# Rebuilding a nanobody's contacts with thioredoxin, mutation by mutation

The target was thioredoxin from an archaeon of the Thermoplasmatota.

Target sequence: MTDEELVTTVTDDDYEDILEDNECVVFDFWATWCSPCIQMDPIIEGLAEEYNDKVKFGKINIENNSEVPSRFSVQSLPSFLFFKDGEIVKKERGALSKEEFEEKLKKNFDL

Starting nanobody sequence: EVQLVESGGGVVQPGGSLRLSCVASRITISGLAMAWYRQTPGNQRDWLATILPDGNTFYADSVKGRFTVSRDNAKNTVYLQMNSLRPEDTALYYCRDFKYGYWGQGTLVTVSS

Computed backbone of the complex, before any changes:
Amino acid sequence: MTDEELVTTVTDDDYEDILEDNECVVFDFWATWCSPCIQMDPIIEGLAEEYNDKVKFGKINIENNSEVPSRFSVQSLPSFLFFKDGEIVKKERGALSKEEFEEKLKKNFDL
Amino acid sequence: EVQLVESGGGVVQPGGSLRLSCVASRITISGLAMAWYRQTPGNQRDWLATILPDGNTFYADSVKGRFTVSRDNAKNTVYLQMNSLRPEDTALYYCRDFKYGYWGQGTLVTVSS
Repeated sequence: MTDEELVTTVTDDDYEDILEDNECVVFDFWATWCSPCIQMDPIIEGLAEEYNDKVKFGKINIENNSEVPSRFSVQSLPSFLFFKDGEIVKKERGALSKEEFEEKLKKNFDL
Repeated sequence: EVQLVESGGGVVQPGGSLRLSCVASRITISGLAMAWYRQTPGNQRDWLATILPDGNTFYADSVKGRFTVSRDNAKNTVYLQMNSLRPEDTALYYCRDFKYGYWGQGTLVTVSS
């Protein structure tokens, strides 16, 4: 299974469709020059594998996509936005441990 | 040769402020993503803030709300305004361009009582 199958690349052009098509969505805002963002990759990939049947994980590169971070007022990296039924339910700023992230998944998505 | 030259470092008390400047020569920064990093002894350089060509800014969580990156394209200069400084902000501060990968030589900030 490839990383593209577990964590979807999301853009300004398709993020609304992702939110419409999936009940529970997490957007991971990142950049290539953001070391803490890159350090989160194995945690996000592991959670995407574990919860792939219940939570859609998408990553948004803010270097090439300006609309999504602007619309949701994302100004620090990494940032994780949690959406349920197309609406934001939580915004987390900064790196999280796997345990912290999993706790937030369960709480915000009633898992 | 291309040069990025940082200045404005110094000694300041906790809670104080400093404004760092990064003046570029032989490279025009208006179309470049520019960033600030810092390095403490024995550690790697830590990313702090980036300003994109369109003016959008992004910050590491550790400095969000205290540090502000800005640019003056007419002066070919990037700034880092540092407020509410803490002893853990003591470091050598560098600017960098993200297209060609140049680094400045750094400017030292010391926060001590």

The structures were modelled, and every effect on binding described here came from a computed interface score rather than an experiment. Residues are numbered sequentially along each chain.

## p.Asp54Asn

The first mutant carried p.Asp54Asn in CDR2 of the starting design, which served as the parent. Predicted affinity fell, and the parent was kept. Asp54 had only grazed the target's Ser66, while the mutant's modelled complex was too uncertain for its contacts to be read. Asparagine is close to aspartate in size but lacks its negative charge. So faint a contact did not explain the drop.

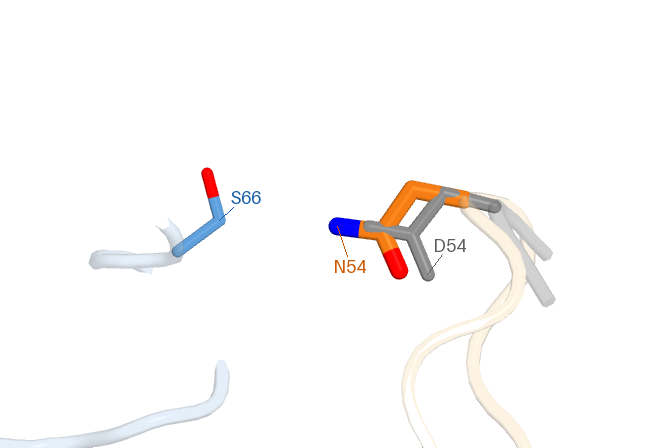
p.Asp54Asn in CDR2, with the target's Ser66. The close-ups each come from a single predicted structure, whose polar contacts are dashed; the description keeps to bonds found in a majority of the models.

## p.Thr57His and p.Phe98His

This mutant combined p.Thr57His in CDR2 with p.Phe98His in CDR3. Predicted affinity rose, making it the new parent. At position 57, histidine touched the target's Gln75 as lightly as threonine had. At position 98, phenylalanine had packed against the target's Trp33; histidine kept that packing and added a hydrogen bond to the same residue. A ring that is both aromatic and polar probably suited this spot, although the two mutations were scored together.

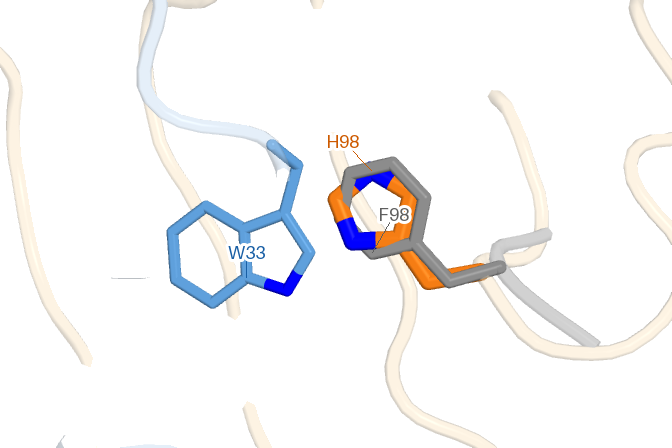
p.Phe98His in CDR3, with the target's Trp33.

## p.Phe58Tyr and p.Tyr59Met

Two neighbors in CDR2 changed here: p.Phe58Tyr and p.Tyr59Met. The pair was predicted to be harmful, so the parent stayed. Phe58 had packed on the target's Ile62, Pro69, Gln75 and Leu77; Tyr58 held all four and also reached Trp33. Residue 59 used its backbone to hydrogen-bond with the backbones of Gln75 and Leu77, and Met59 preserved this. The contacts therefore did not account for the loss.

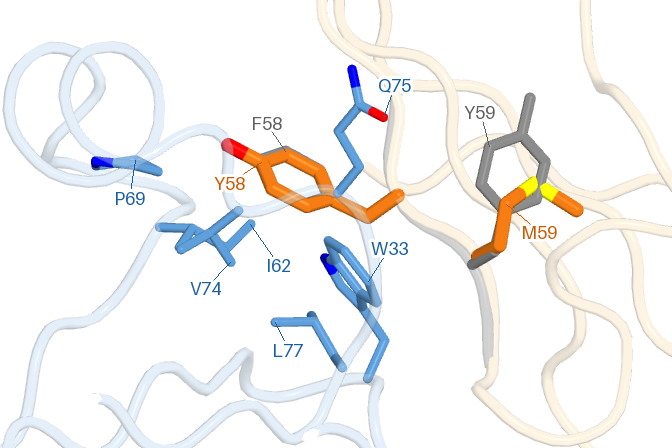
p.Phe58Tyr and p.Tyr59Met, with target residues including Trp33, Ile62, Pro69, Gln75 and Leu77.

## p.Phe58Tyr and p.Tyr59Phe

The next mutant paired p.Phe58Tyr with p.Tyr59Phe, again in CDR2. Predicted affinity was essentially unchanged, and the parent was retained. Tyr58 packed on the same four target residues as Phe58, and the backbone bonds from position 59 remained. Only residue 59 distinguished this mutant from the previous one, so phenylalanine was predicted to serve better there than methionine. Keeping an aromatic ring may have been what mattered.

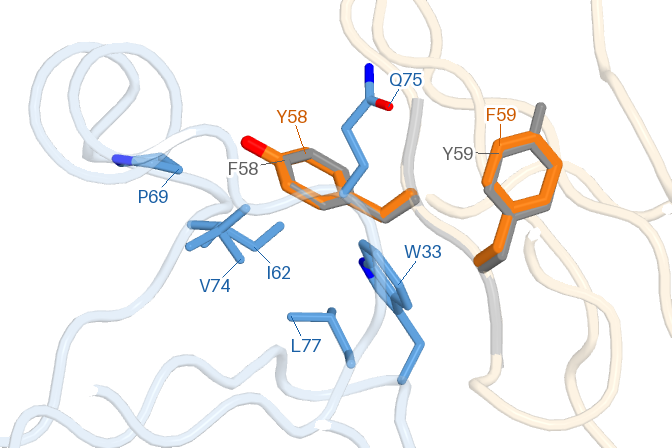
p.Phe58Tyr and p.Tyr59Phe, with target residues including Ile62, Pro69, Gln75 and Leu77.

## p.Phe58Leu and p.Tyr59Thr

Here both CDR2 positions lost their rings, through p.Phe58Leu and p.Tyr59Thr. Predicted affinity fell sharply, and the parent stood. Its Phe58 packing and its Tyr59 backbone bonds could not be traced in the mutant, whose modelled placement was unreliable. Leucine and threonine are smaller and not aromatic, so lost surface was a likely contributor, but the result could not be divided between them.

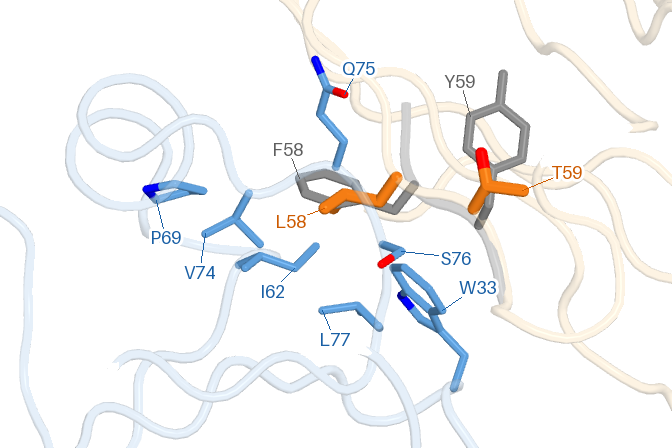
p.Phe58Leu and p.Tyr59Thr, with target residues including Ile62, Pro69, Gln75 and Leu77.

## p.His98Phe

This mutant tested p.His98Phe alone, restoring the original CDR3 residue. The mutation was predicted to be harmful, and the parent kept His98. Phe98 still packed on the target's Trp33, but the hydrogen bond disappeared. Phe58 gained packing on Trp33, which evidently did not compensate. Since phenylalanine's side chain is nonpolar, the missing polar contact was a plausible reason. With nothing else altered, this mutant isolated the preference for histidine over phenylalanine at position 98 in this parent.

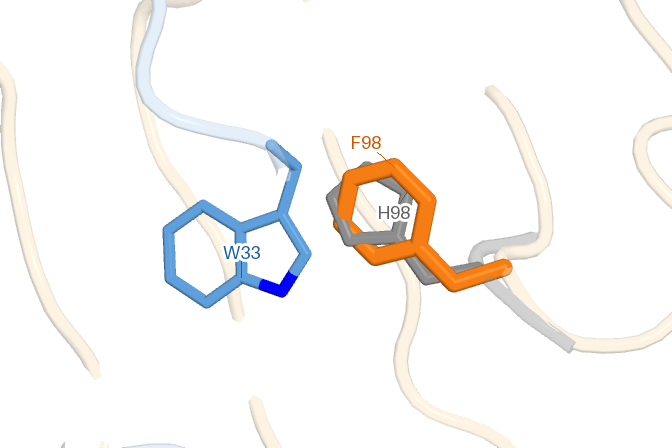
p.His98Phe in CDR3, with the target's Trp33.

## p.Asp54Gly and p.Phe58Leu

Two CDR2 mutations were joined: p.Asp54Gly and p.Phe58Leu. Predicted affinity dropped by a large margin, leaving the parent in place. Asp54 had only brushed Ser66 on the target, whereas Phe58 had packed across Ile62, Pro69, Gln75 and Leu77. No dependable contacts could be read for the mutant. Swapping a broad ring for a smaller side chain may have cost the most, though neither mutation was tested by itself.

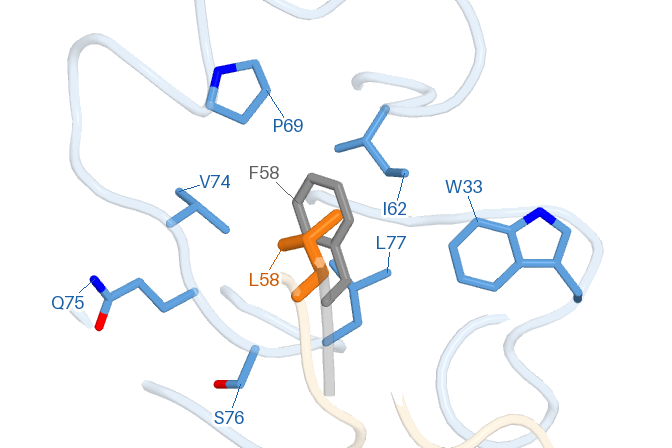
p.Phe58Leu in CDR2, with target residues including Ile62, Pro69, Gln75 and Leu77.

## p.Thr50Ile and p.Phe58Tyr

The next CDR2 pair was p.Thr50Ile and p.Phe58Tyr. It was predicted to be helpful and became the new parent. Both Thr50 and Ile50 packed on the target's Trp33. Tyr58 kept Ile62, Pro69 and Gln75 but gave up its packing on Leu77, and the hydrogen bond from His98 to Trp33 was also lost. The gain came despite those losses. Isoleucine's larger, more hydrophobic side chain probably suited the tryptophan, but the pair shared the credit.

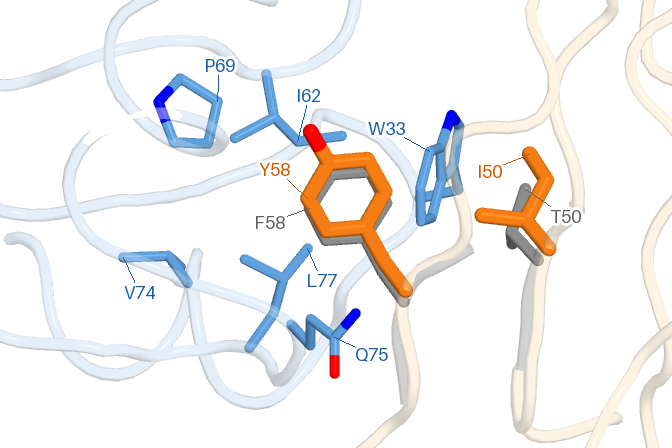
p.Thr50Ile and p.Phe58Tyr, with target residues including Trp33, Ile62, Pro69 and Gln75.

## p.Ile50Trp, p.Asp54Gly and p.Tyr59Lys

Three CDR2 mutations arrived together: p.Ile50Trp, p.Asp54Gly and p.Tyr59Lys. Predicted affinity decreased greatly, and the parent was unchanged. In it, Ile50 packed on the target's Trp33, Asp54 grazed Ser66, and Tyr59 made backbone bonds with Gln75 and Leu77. None of these could be confirmed in the mutant's uncertain model. Tryptophan may have been too bulky for position 50, but the three effects could not be separated.

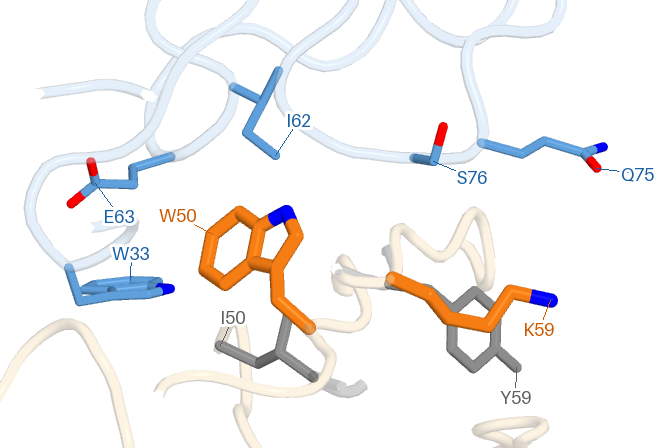
p.Ile50Trp and p.Tyr59Lys, with target residues including Trp33 and Gln75.

## p.Leu52Met

A single CDR2 mutation, p.Leu52Met, came next. Predicted affinity increased, and the mutant became the parent. Leu52 had made no steady contact with the target; Met52 lightly touched Glu63. Methionine's longer, unbranched side chain may have helped it reach that far. Because the mutation stood alone, the gain belonged to it, even if so slight a contact explained little of it.

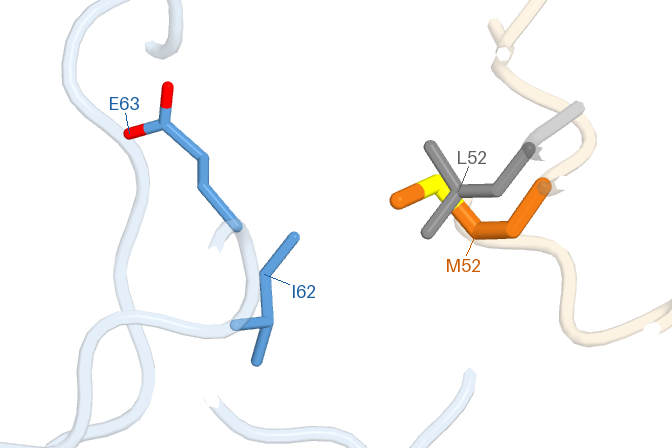
p.Leu52Met in CDR2, with the target's Ile62 and Glu63.

## p.Ile50Thr and p.Tyr59Ile

This mutant returned position 50 to its original residue with p.Ile50Thr and added p.Tyr59Ile. Predicted affinity fell, and the parent remained. Thr50 still packed on the target's Trp33, and Ile59 kept the backbone bonds to Gln75 and Leu77. Tyr58 gained packing on Leu77, while the framework residue Lys64 lost its packing on Gln75 and moved away from the like-charged Arg93. Threonine's smaller, more polar side chain may have filled the space by Trp33 less well, but Ile59 could have contributed too.

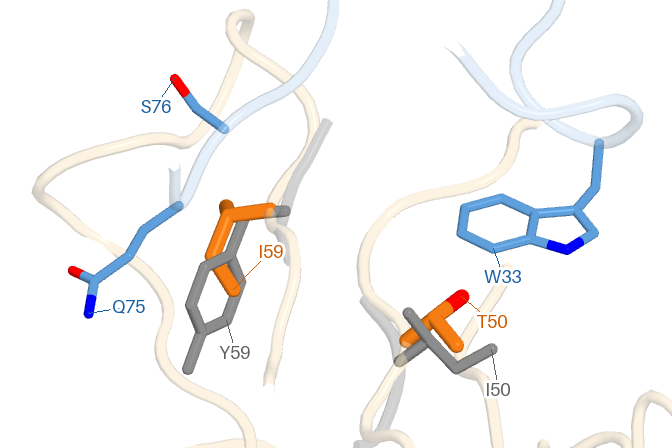
p.Ile50Thr and p.Tyr59Ile, with target residues including Trp33 and Gln75.

## p.Tyr58Leu and p.Tyr59His

Both adjacent CDR2 tyrosines changed, through p.Tyr58Leu and p.Tyr59His. The pair was predicted to be strongly harmful, and the parent was kept. Tyr58 had packed on the target's Ile62, Pro69 and Gln75. Leu58 lost Pro69 but picked up Val74 and Leu77, and His59 retained the backbone bonds. Leucine lacks tyrosine's ring and hydroxyl, a possible cause, yet contacts this well preserved did not explain so large a fall.

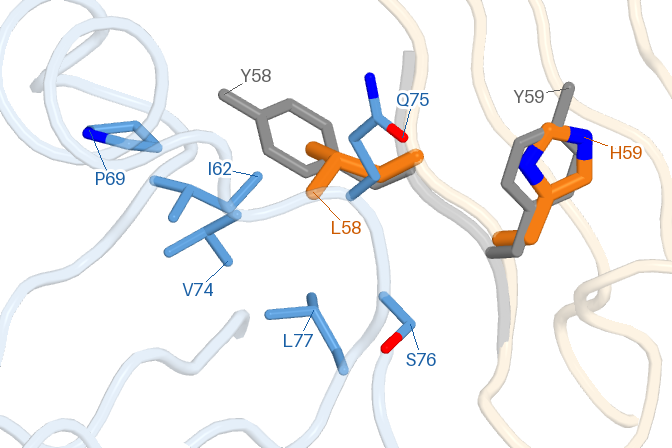
p.Tyr58Leu and p.Tyr59His, with target residues including Ile62, Pro69, Val74, Gln75 and Leu77.

## p.Asn56Gly

In this mutant, p.Asn56Gly removed a CDR2 side chain. The mutation was predicted to be harmless, with no clear change in affinity, and the parent stayed. Asn56 had only skimmed the target's Ser66, and Gly56 made no steady contact. So weak a touch probably contributed little in this parent.

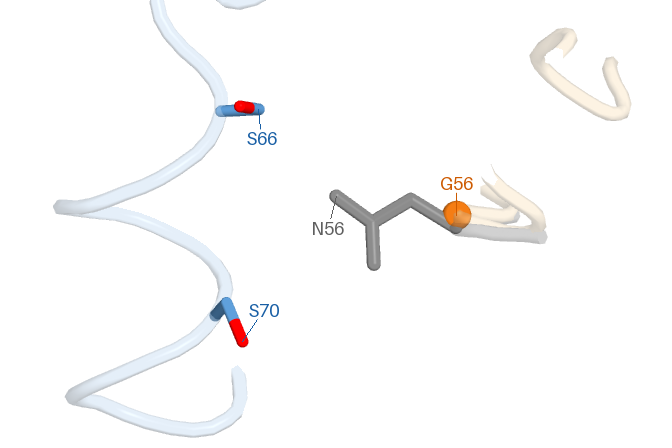
p.Asn56Gly in CDR2, with the target's Ser66 and Ser70.

## p.Tyr58Leu and p.Tyr59Thr

Next, p.Tyr58Leu was paired with p.Tyr59Thr in CDR2. Predicted affinity again fell far below the parent's, so the parent was retained. Its Tyr58 packing on the target's Ile62, Pro69 and Gln75, and its backbone bonds from Tyr59, could not be seen reliably in the mutant. Losing two large aromatic side chains side by side was a reasonable suspect, with no way to apportion the blame.

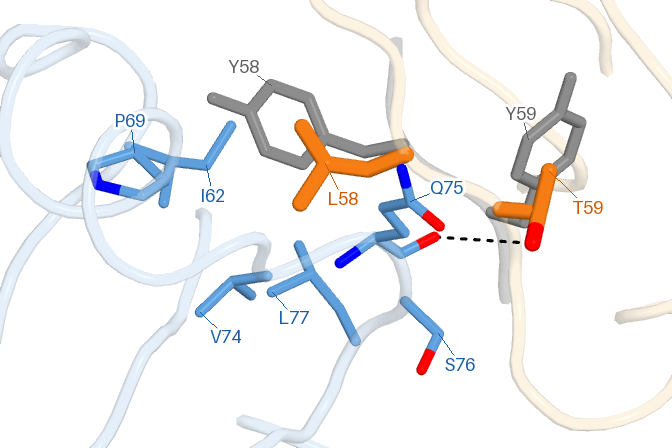
p.Tyr58Leu and p.Tyr59Thr, with target residues including Ile62, Pro69, Gln75 and Leu77.

## p.Gly31Arg, p.Asp54Gly and p.His57Tyr

This mutant joined p.Gly31Arg in CDR1 to p.Asp54Gly and p.His57Tyr in CDR2. Predicted affinity rose, and it became the new parent. Position 31 made no steady contact before or after, and Gly54 gave up the faint touch on the target's Ser66. His57 had barely met Gln75; Tyr57 packed on it and formed a hydrogen bond. Nearby, the side chain of Asn56 now hydrogen-bonded to the backbone of Ser66. Tyrosine's large, partly polar side chain probably helped, but the gain belonged to all three mutations.

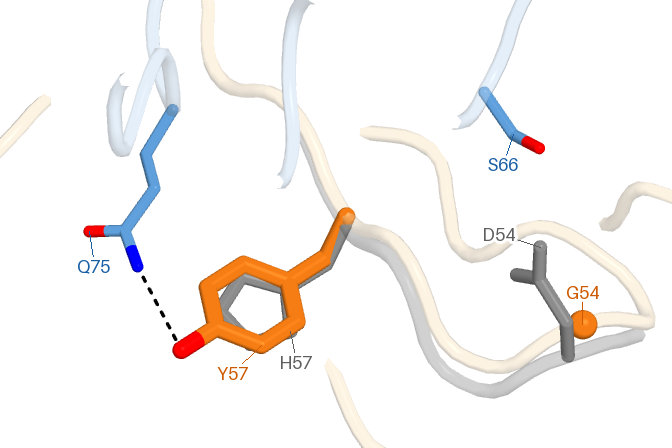
p.Asp54Gly and p.His57Tyr, with the target's Ser66 and Gln75.

## p.Asn56Asp and p.Tyr58Pro

Two contact residues in CDR2 were replaced, by p.Asn56Asp and p.Tyr58Pro. Predicted affinity fell steeply, and the parent held. There, Asn56 bonded to the backbone of the target's Ser66, and Tyr58 packed on Ile62, Pro69, Val74, Gln75 and Leu77. The mutant's model was too uncertain to show what survived. Proline's small side chain could hardly replace tyrosine's surface, a likely part of the loss, though Asp56 may have added to it.

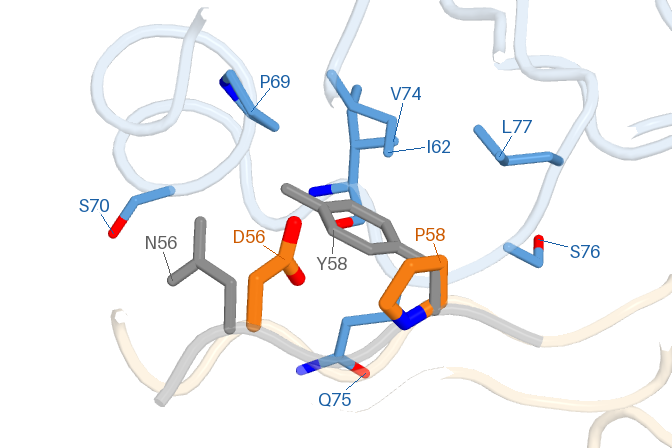
p.Asn56Asp and p.Tyr58Pro laid onto the earlier design's pose, with target residues including Ile62, Pro69, Val74, Gln75 and Leu77.

## p.Ile50Thr, p.Met52Phe and p.Tyr57Thr

The last mutant combined three CDR2 mutations: p.Ile50Thr, p.Met52Phe and p.Tyr57Thr. Together they were predicted to be harmful, and the parent was kept. Thr50 still packed on the target's Trp33, and Phe52 packed on Trp33, Ile62 and Glu63, where Met52 had only touched the latter two. Thr57, however, merely grazed Gln75, without Tyr57's packing or hydrogen bond, and Asn56 lost its bond to Ser66. Those polar losses probably outweighed the added aromatic surface.

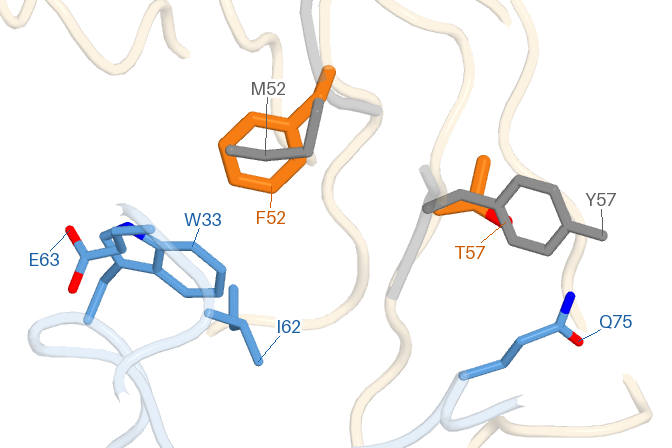
p.Met52Phe and p.Tyr57Thr, with the target's Trp33, Ile62, Glu63 and Gln75.

## The best design

The best design was the mutant that introduced Arg31, Gly54 and Tyr57, on top of the earlier Ile50, Met52, Tyr58 and His98. Its predicted affinity was far above that of the starting nanobody, and its interface was modelled with confidence.

Final nanobody sequence: EVQLVESGGGVVQPGGSLRLSCVASRITISRLAMAWYRQTPGNQRDWLAIIMPGGNYYYADSVKGRFTVSRDNAKNTVYLQMNSLRPEDTALYYCRDHKYGYWGQGTLVTVSS

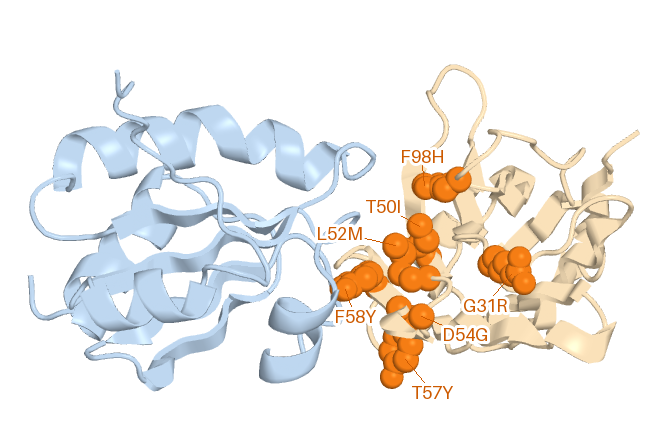
The whole final complex, with the target pale blue, the binder pale orange, and side chains that differ from the start as orange spheres.

## What this target wanted from a binder

The predictions favored a CDR2 rich in large side chains, laid against the target's Trp33, Ile62, Pro69, Gln75 and Leu77. Position 58 called for an aromatic residue: phenylalanine and tyrosine both served, while every mutant with leucine or proline there fell far behind, always alongside another mutation. Position 59 held the target through its backbone. Tyrosine or phenylalanine looked safest there, and methionine scored worse than phenylalanine in otherwise identical mutants.

Around Trp33, the predictions favored a medium-sized hydrophobic residue at position 50. Isoleucine appeared in the gains, while threonine and tryptophan appeared in losing combinations. Histidine was preferred to phenylalanine at position 98, and methionine to leucine at position 52; both preferences came from single mutations. Phenylalanine at 52 remained unresolved.

Toward Gln75 and Ser66, tyrosine at position 57 looked promising for its packing and hydrogen bond, though it was never tested alone. Asn56 could bond to Ser66's backbone, yet glycine had been harmless there before that bond appeared. At position 54, asparagine was unfavorable, whereas glycine was compatible with a gain.

Some framework contacts were never varied: Trp47 packed on Trp33, Cys34 and Leu77, and Asp61 formed a salt bridge with the target's Arg93. Keeping both was the cautious choice. Lys64 also packed nearby, but its positive charge sat close to Arg93, so adding more positive charge there would be a doubtful move.